# Designing a minibinder against ribosome maturation factor RimM

The target is ribosome maturation factor RimM from Chloroflexota.

Target sequence: MISDAHQWTEEGSVEVPGTTEPRFIAIGRILRPHGVRGEVLVEVITDFPERFDVLEVAYLGYDNWHAVPYRVRTRRRHRAGVLLSFEGHPDRTSVEELRDMFVQIPIEEARPLPEGSYYAHELMGLDVITTEGEELGRISDVLFTAANDVYVVQTARGEILLPAIHQVIKEIDLAAGRMIVELLPGLLE

Starting binder: SFEALLKKYEAIMEKIFNGEPPDKEELYDLAQEFNDYSDREELSEAQEKAEDKIFTELSKLIKQIQ

In silico complex, binder last:
């Protein structure tokens, strides 16, 4: 499973962009200014850190819907992540307010995932139907774990947790808005 | 070492406190030495906090020089 862009809404009290469609995908997060010449140390979030090597515009913000474009002036690898600087921000003072912002790209520029891998936002709200045609409910969350991802399905009787493995997940049809699953013995009990 | 850099910082600040005008190139050189160190070495949490404060002070002094 490749989960190269972990896209999720920020935790806590925020349902607050009222839209279901994020505009940006975070590839890093600014930890702090570095030095005195306007560099910031960026923690790499993406599984594809080479994306930073070609980054020309960074969209900085605190969520996946609102960001301001900053033209990247310099970029270099660092043992703790990536160092970026931005045009028009030549010193430490000019980047102090960027602490904790996500470094993002437009969602349409996201690297295509390998066949069978999906961003979490693509799966949210899909209708989940069994191979026998039974509608179970809708995807309400995606949990990322070390072993495999887990899809949370909200049903009329509560939540069902489906492991994202080939034995269970048979088809994902984003265009039709549905996911076909095979229920293993004991999965619903 | 990080301790050696702290001593250099303190020495520069003492000269300025005693009335010696700040030297922009010296401040930039010190900032670079801290960067070079942290590029090579992982800093403890205490060292990161100290470095952050030092960079903030160096940045202020550099901006004041004209």
């Amino acid at each position: 499973m490749i989960s190269d862009a972990h896209q999720w809404t920020e935790e806590g009290s925020v349902e607050v962009p009222g839209t279901t469609e994020p505009r940006f995908i975070a590839i890093g997060r600014i930890l702090r200014p570095h030095g005195v010449r306007g560099e910031v140390l960026v923690e790499v979030i993406t599984d594809f850190p080479e994306r930073f090597d070609v980054l020309e515009v960074a969209y900085l913000g605190y969520d996946n819907w609102h960001a301001v474009p900053y033209r990247v002036r310099t970029r270099r690898r660092h043992r703790a992540g990536v160092l970026l600087s931005f045009e028009g921000h030549p010193d430490r003072t000019s980047v102090e307010e960027l602490r904790d912002m996500f470094v993002q790209i437009p969602i349409e520029e996201a690297r295509p995932l390998p066949e069978g891998s999906y961003y979490a936002h693509e799966l949210m709200g899909l209708d989940v139907i069994t191979t026998e045609g039974e509608e179970l409910g809708r995807i309400s969350d995606v949990l990322f774990t070390a072993a495999n991802d887990v899809y949370v399905v909200q049903t009329a009787r509560g939540e069902i947790l489906l492991p994202a493995i080939h034995q269970v997940i048979k088809e994902i049809d984003l265009a039709a808005g549905r996911m076909i699953v095979e229920l293993l013995p004991g999965l619903l009990e | 070492s990080f301790e050696a850099l702290l001593k250099k910082y303190e020495a520069i600040m003492e000269k300025i406190f005693n009335g010696e005008p700040p030297d922009k190139e010296e401040l930039y050189d010190l900032a670079q030495e801290f960067n070079d160190y942290s590029d090579r070495e992982e800093l403890s949490e205490a060292q990161e906090k100290a470095e952050d404060k030092i960079f903030t002070e160096l940045s202020k002094l550099i901006k004041q020089i004209q």

None of these binders has been made or assayed, so every structure and binding effect here is a prediction.

## 1. S59→D

S59→D leaves predicted affinity about where it was. The serine, on the binder's third helix, rests against target R92. Aspartate keeps that contact and hydrogen-bonds to target T93, as binder K63 now does too, but it brings negative charge close to target D91. Gain and repulsion may cancel, and the starting sequence remains the working design.

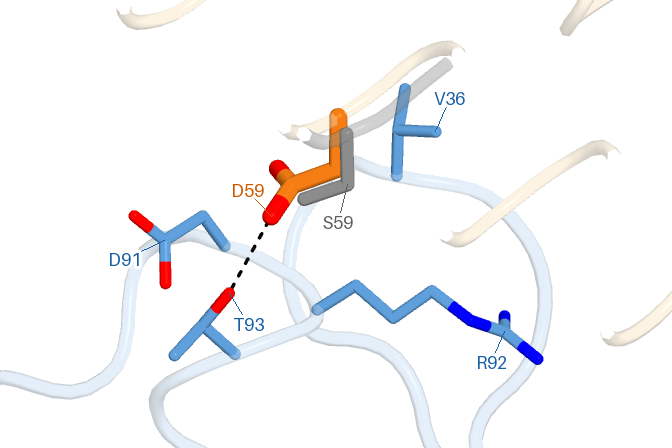
S59→D near target D91, R92 and T93, with the old side chain gray, the new one orange and target residues blue. The close-ups each come from a single predicted structure, whose polar contacts are dashed; the text counts only contacts that most of the models share.

## 2. Y28→W, D39→Q, F55→Y

Together, Y28→W, D39→Q and F55→Y are predicted to bind far worse. In the working design, Y28 lies against target V36 and R37, F55 covers target G35, V36 and R92, and D39 pairs with target R76 while hydrogen-bonding to H78. Glutamine gives up that charge pairing, a plausible cost, but the mutant has no reliable placement and the edits cannot be separated.

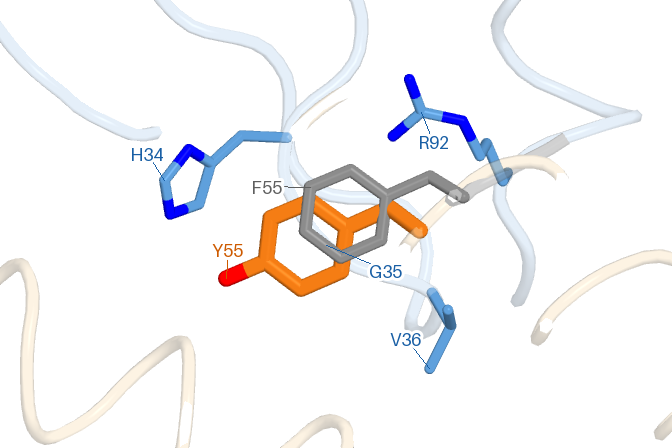
F55→Y beside target G35, V36 and R92.

## 3. L43→Y, D52→Q, I62→R

The calculation strongly disfavors L43→Y with D52→Q and I62→R. Binder L43, in a loop, only grazes target R79. The other edits remove D52's salt bridges to target R92 and R99 and put a charge where I62 meets hydrophobic target V36. Either could hurt, though the modelled complex is too uncertain to say.

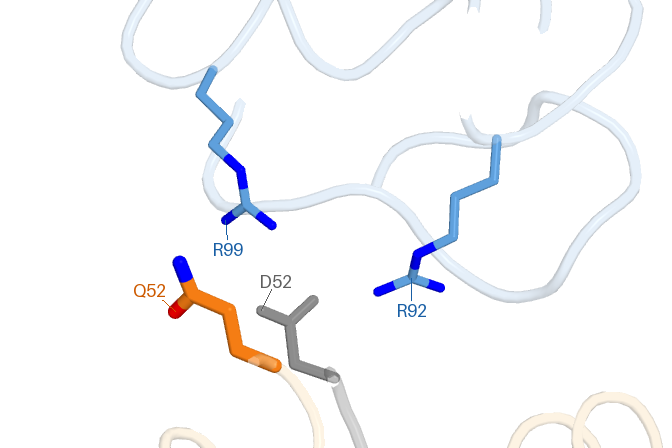
D52→Q with target R92 and R99.

## 4. A31→F, D39→P, K63→F

Predicted affinity falls steeply with A31→F, D39→P and K63→F, and no dependable arrangement emerges. Binder A31 sits against target V36, where a ring may not fit. Proline can distort the second helix, and the mutant also forfeits the salt bridges from D39 to target R76 and from K63 to target D91.

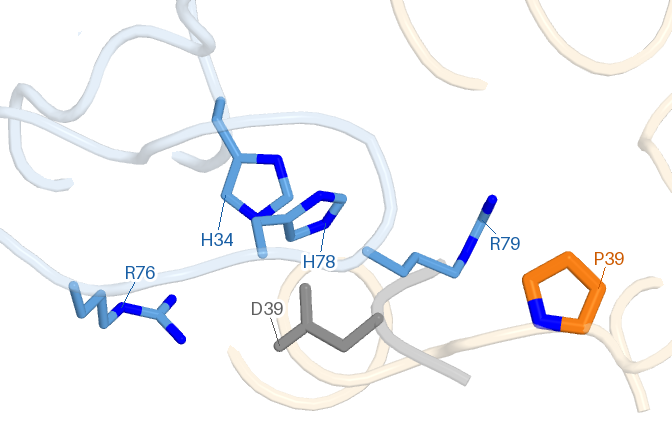
D39→P, overlaid on the working design's pose, near target R76 and H78.

## 5. E41→L, D52→N, F55→L

E41→L, D52→N and F55→L make little difference to predicted binding. Binder residue 41 hydrogen-bonds to target R79 through the backbone, so leucine serves too. N52 holds target R92 and R99 by hydrogen bonds in place of salt bridges. L55 loses target G35 but keeps V36 and R92, and binder S59 now reaches V36. These substitutes seem adequate, but none is kept.

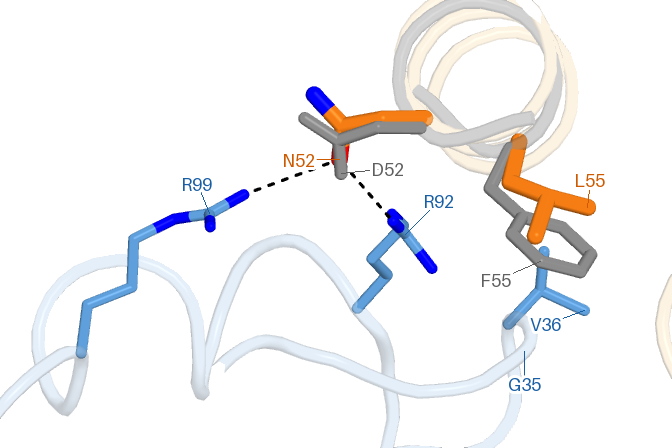
F55→L and D52→N near target G35, V36, R92 and R99.

## 6. D39→W

On its own, D39→W is predicted to diminish binding. The aspartate offers a compact negative group to target R76 and H78, whereas tryptophan is bulky and neutral. The mutant cannot be placed with confidence, so lost charge and added size both remain possible causes.

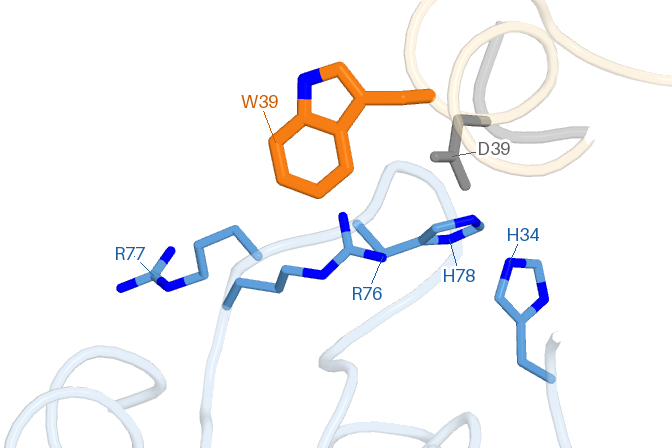
D39→W beside target R76 and H78.

## 7. Y28→W, S38→D, E42→D

The mutant carrying Y28→W, S38→D and E42→D is predicted to bind worse. W28 still lies on target V36 and R37. D38 trades the serine's backbone hydrogen bond to target R79 for a salt bridge and touches target H34, while D42 also pairs with R79, which the glutamate only brushed. Binder N35 loses its hydrogen bond to H34, but the contacts give no clear reason for the decline.

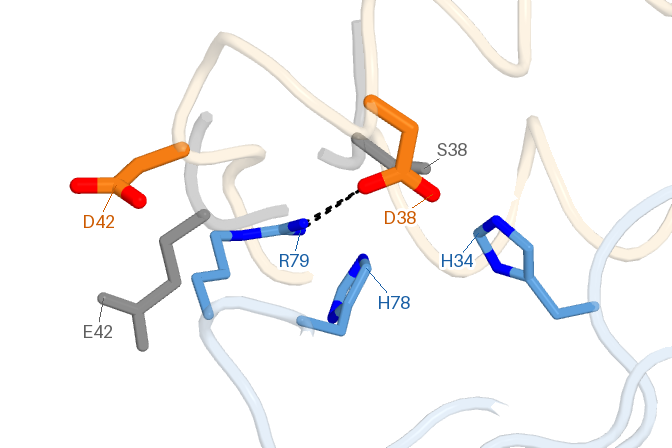
S38→D and E42→D near target H34 and R79.

## 8. E48→Q

Predicted affinity rises with E48→Q. The glutamate, on the third helix, forms a salt bridge with R32 on a target strand. Glutamine hydrogen-bonds to the same arginine and also lies against it. A neutral amide is generally cheaper to strip of water than a carboxylate, which may explain the gain. This mutant becomes the working design.

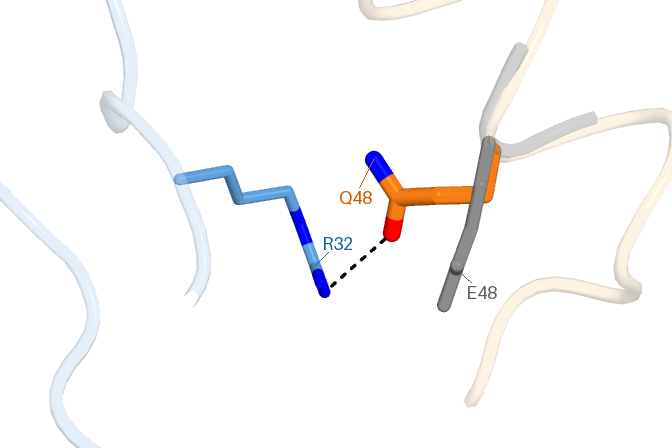
E48→Q next to target R32.

## 9. Y28→T, N35→S, D52→N

Combining Y28→T, N35→S and D52→N is predicted to diminish binding sharply, leaving no trustworthy pose. Threonine has much less surface to offer target V36 and R37, and serine may fall short of target H34, which N35 touches and hydrogen-bonds to. D52→N removes the charge facing target R92, although mutant 5 tolerated that edit in other company.

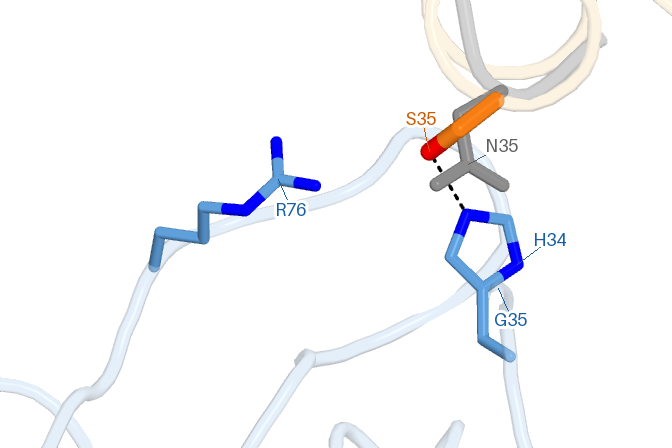
N35→S near target H34 and G35.

## 10. D39→E, D52→E, T56→E

D39→E, D52→E and T56→E are disfavored by the calculation. E39 keeps the salt bridge to target R76 but now touches H78 without a hydrogen bond. E52 switches partner from target R92 to R99. Binder T56 was at the fringe of the interface, and glutamate there approaches the like charge of target E96. Altered reach and repulsion may outweigh binder I62's regained contact with target V36.

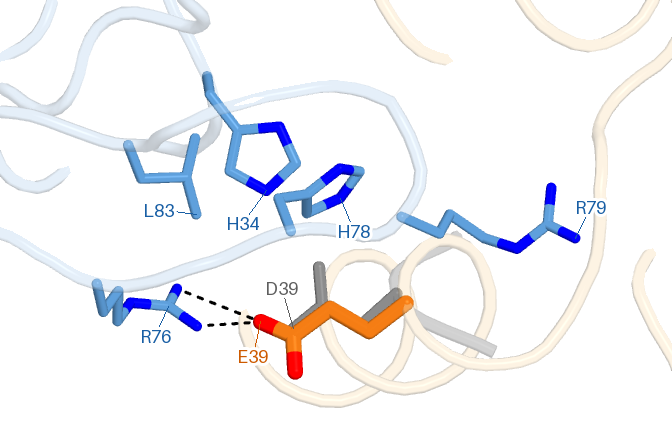
D39→E with target R76 and H78.

## 11. N18→A

With N18→A, predicted binding is essentially unchanged. The position is on the binder's first helix, and neither side chain makes a lasting contact with the target. The edit is not carried forward.

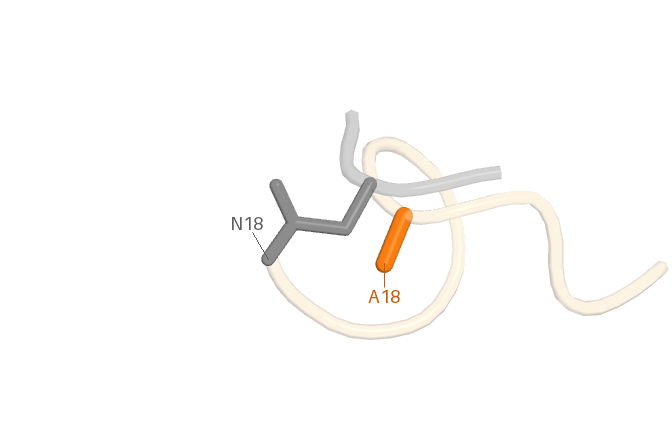
N18→A, with no target residue near enough to draw.

## 12. E41→G, E42→D, K63→E

Predicted affinity falls with E41→G, E42→D and K63→E. Both loop residues largely let go of target R79, though binder R40 picks up a backbone hydrogen bond to it. Binder N35 loses its bond to target H34. E63 hydrogen-bonds to target T93 but turns the salt bridge with D91 into a repulsion. The charge reversal and a looser loop are both plausible causes.

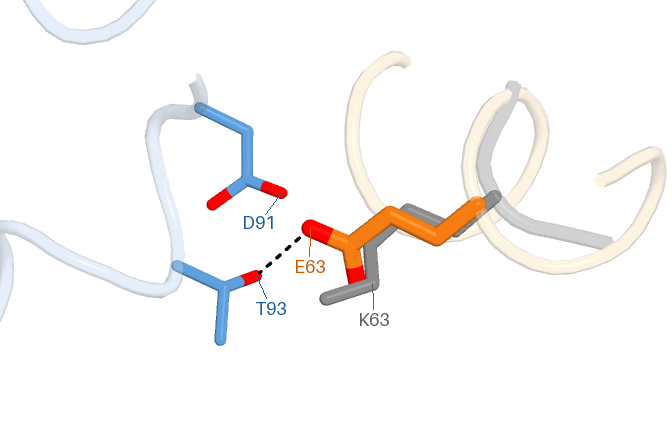
K63→E beside target D91 and T93.

## 13. S59→I

S59→I is predicted to bind worse. Isoleucine keeps the serine's contact with target R92 and adds V36, which binder F55 now touches as well, but binder N35 loses its hydrogen bond to target H34. Since aspartate was tolerated here, a branched, nonpolar side chain may sit poorly and nudge the binder aside.

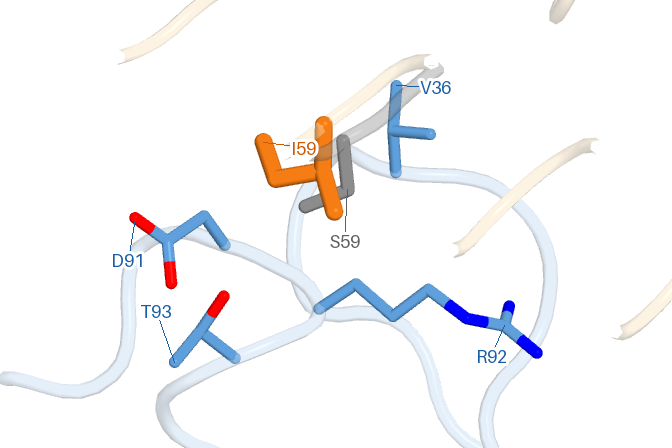
S59→I among target V36, D91, R92 and T93.

## 14. S38→M, D39→E, L43→R

S38→M, D39→E and L43→R bring a large drop in predicted affinity. Methionine adds bulk where the serine meets target R79, glutamate lengthens the partner of target R76, and R43 may bring positive charge toward R79. Without a credible model of the complex, these remain suspicions.

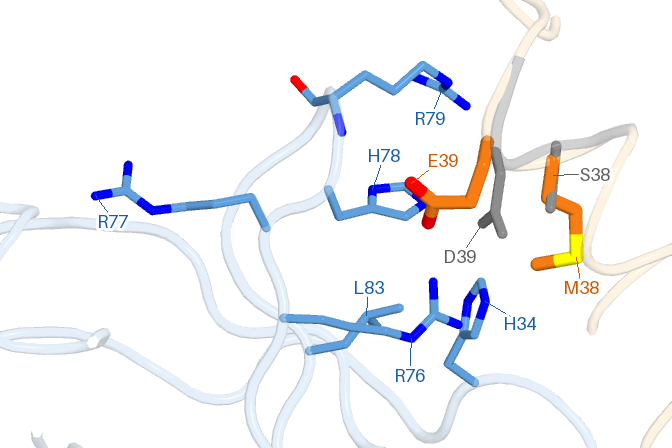
D39→E and S38→M, overlaid on the working design's pose, near target R76, H78 and R79.

## 15. E41→D, D52→N, S59→A

The trio E41→D, D52→N and S59→A is predicted to bind much worse, with no settled placement. Binder D52 and S59 both engage target R92, so removing a charge and a hydroxyl together may weaken that patch. Shortening E41 could also alter the loop facing target R79. The old contacts do not readily explain so large a loss.

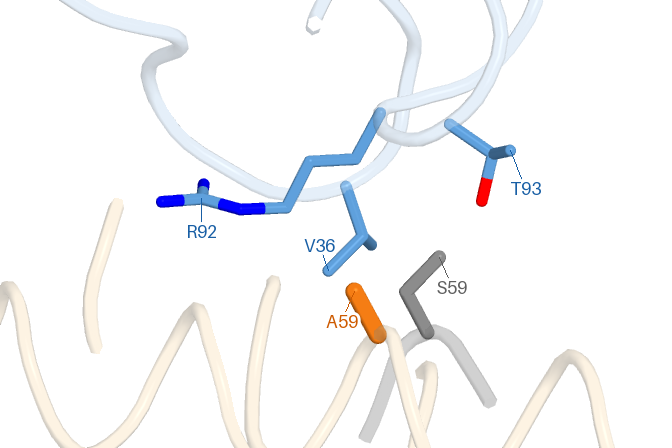
S59→A near target R92 and T93.

## 16. L58→P

The calculation heavily disfavors L58→P and gives no convincing complex. The leucine hardly reaches target V36, so the cost is probably structural. Proline lacks the backbone NH a helix needs, and here it interrupts the helix carrying binder F55, S59, I62 and K63.

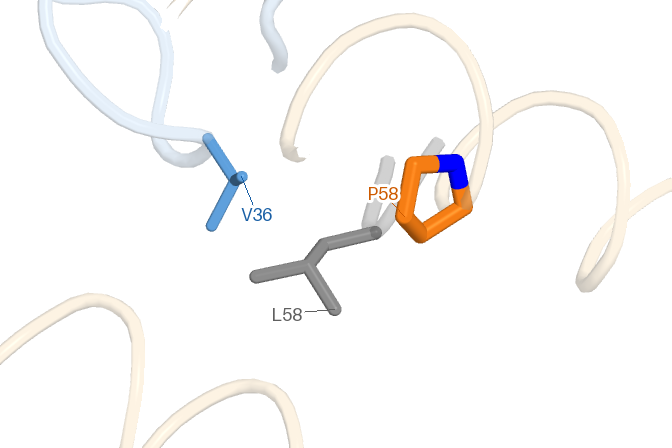
L58→P, overlaid on the working design's pose, near target V36.

## 17. I12→L, S38→D, F55→Y

I12→L, S38→D and F55→Y are predicted to boost binding, and all join the working design. Binder residue 12 stays clear of the target. D38 retains the backbone hydrogen bond to target R79, adds a salt bridge to it and rests on target H34. Y55 covers target G35 and R92 as phenylalanine did, and binder I62 again meets target V36.

Binder N35 loses its hold on H34, so that contact appears dispensable. The new salt bridge is an attractive explanation, but no edit is isolated, and S38→D and F55→Y each appeared earlier in a disfavored combination.

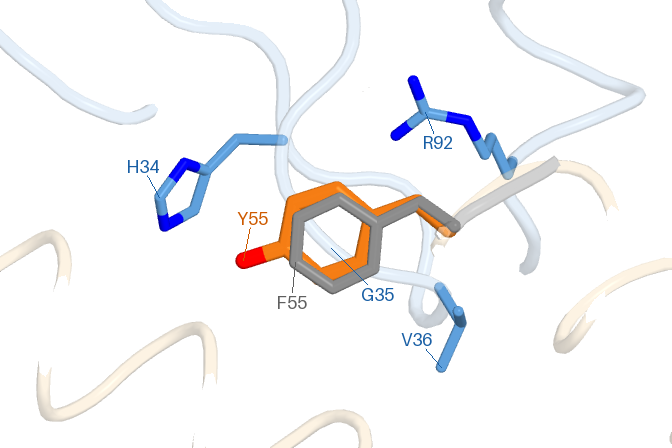
F55→Y beside target G35, V36 and R92.

## 18. K63→L

Predicted affinity plunges with K63→L. The lysine, near the end of the third helix, forms a salt bridge with target D91 that leucine cannot replace, and the binder's position becomes uncertain. With phenylalanine and glutamate also appearing here in disfavored mutants, positive charge is probably what matters.

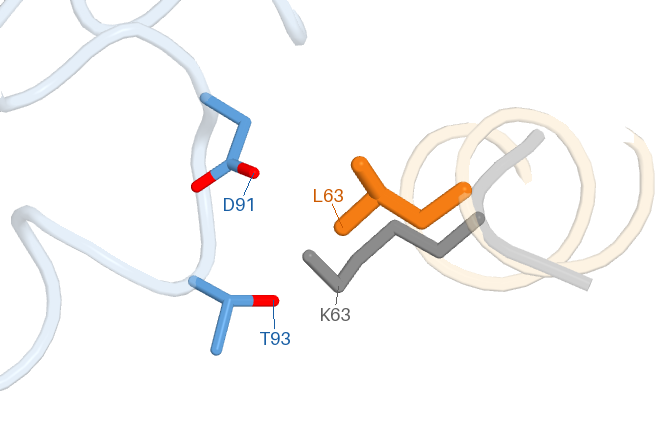
K63→L, overlaid on the working design's pose, near target D91 and T93.

## What the predictions favor against RimM

The best design is mutant 17, which carries I12→L, S38→D, E48→Q and F55→Y and is predicted to bind far better than the start.

Final binder: SFEALLKKYEALMEKIFNGEPPDKEELYDLAQEFNDYDDREELSEAQQKAEDKIYTELSKLIKQIQ

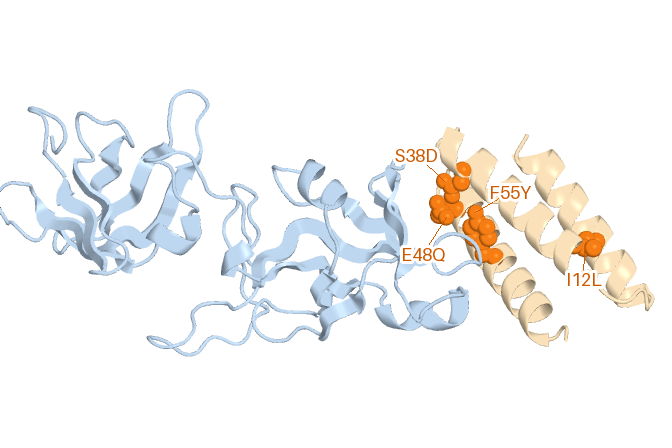
The final complex, with the target pale blue, the binder pale orange and side chains that differ from the start as orange spheres.

The predictions favor well-placed charges on this arginine-rich surface. Single edits support keeping binder D39 against target R76 and H78, and binder K63 against target D91. Binder D38 facing target R79 and D52 facing R92 fit the same pattern, on less direct evidence. Yet not every arginine calls for an acid: opposite target R32, neutral Q48 is preferred.

Between these polar contacts, binder Y28, A31 and I62 cover target V36, and an aromatic ring at binder position 55 lies over target G35 and R92. Binder position 59 suits a small polar residue, while 41 contributes through its backbone.

The calculation argues against bulky hydrophobic replacements at binder positions 39, 59 and 63, and against proline in the contacting helices. More tentatively, it discourages extra negative charge near target D91 or E96.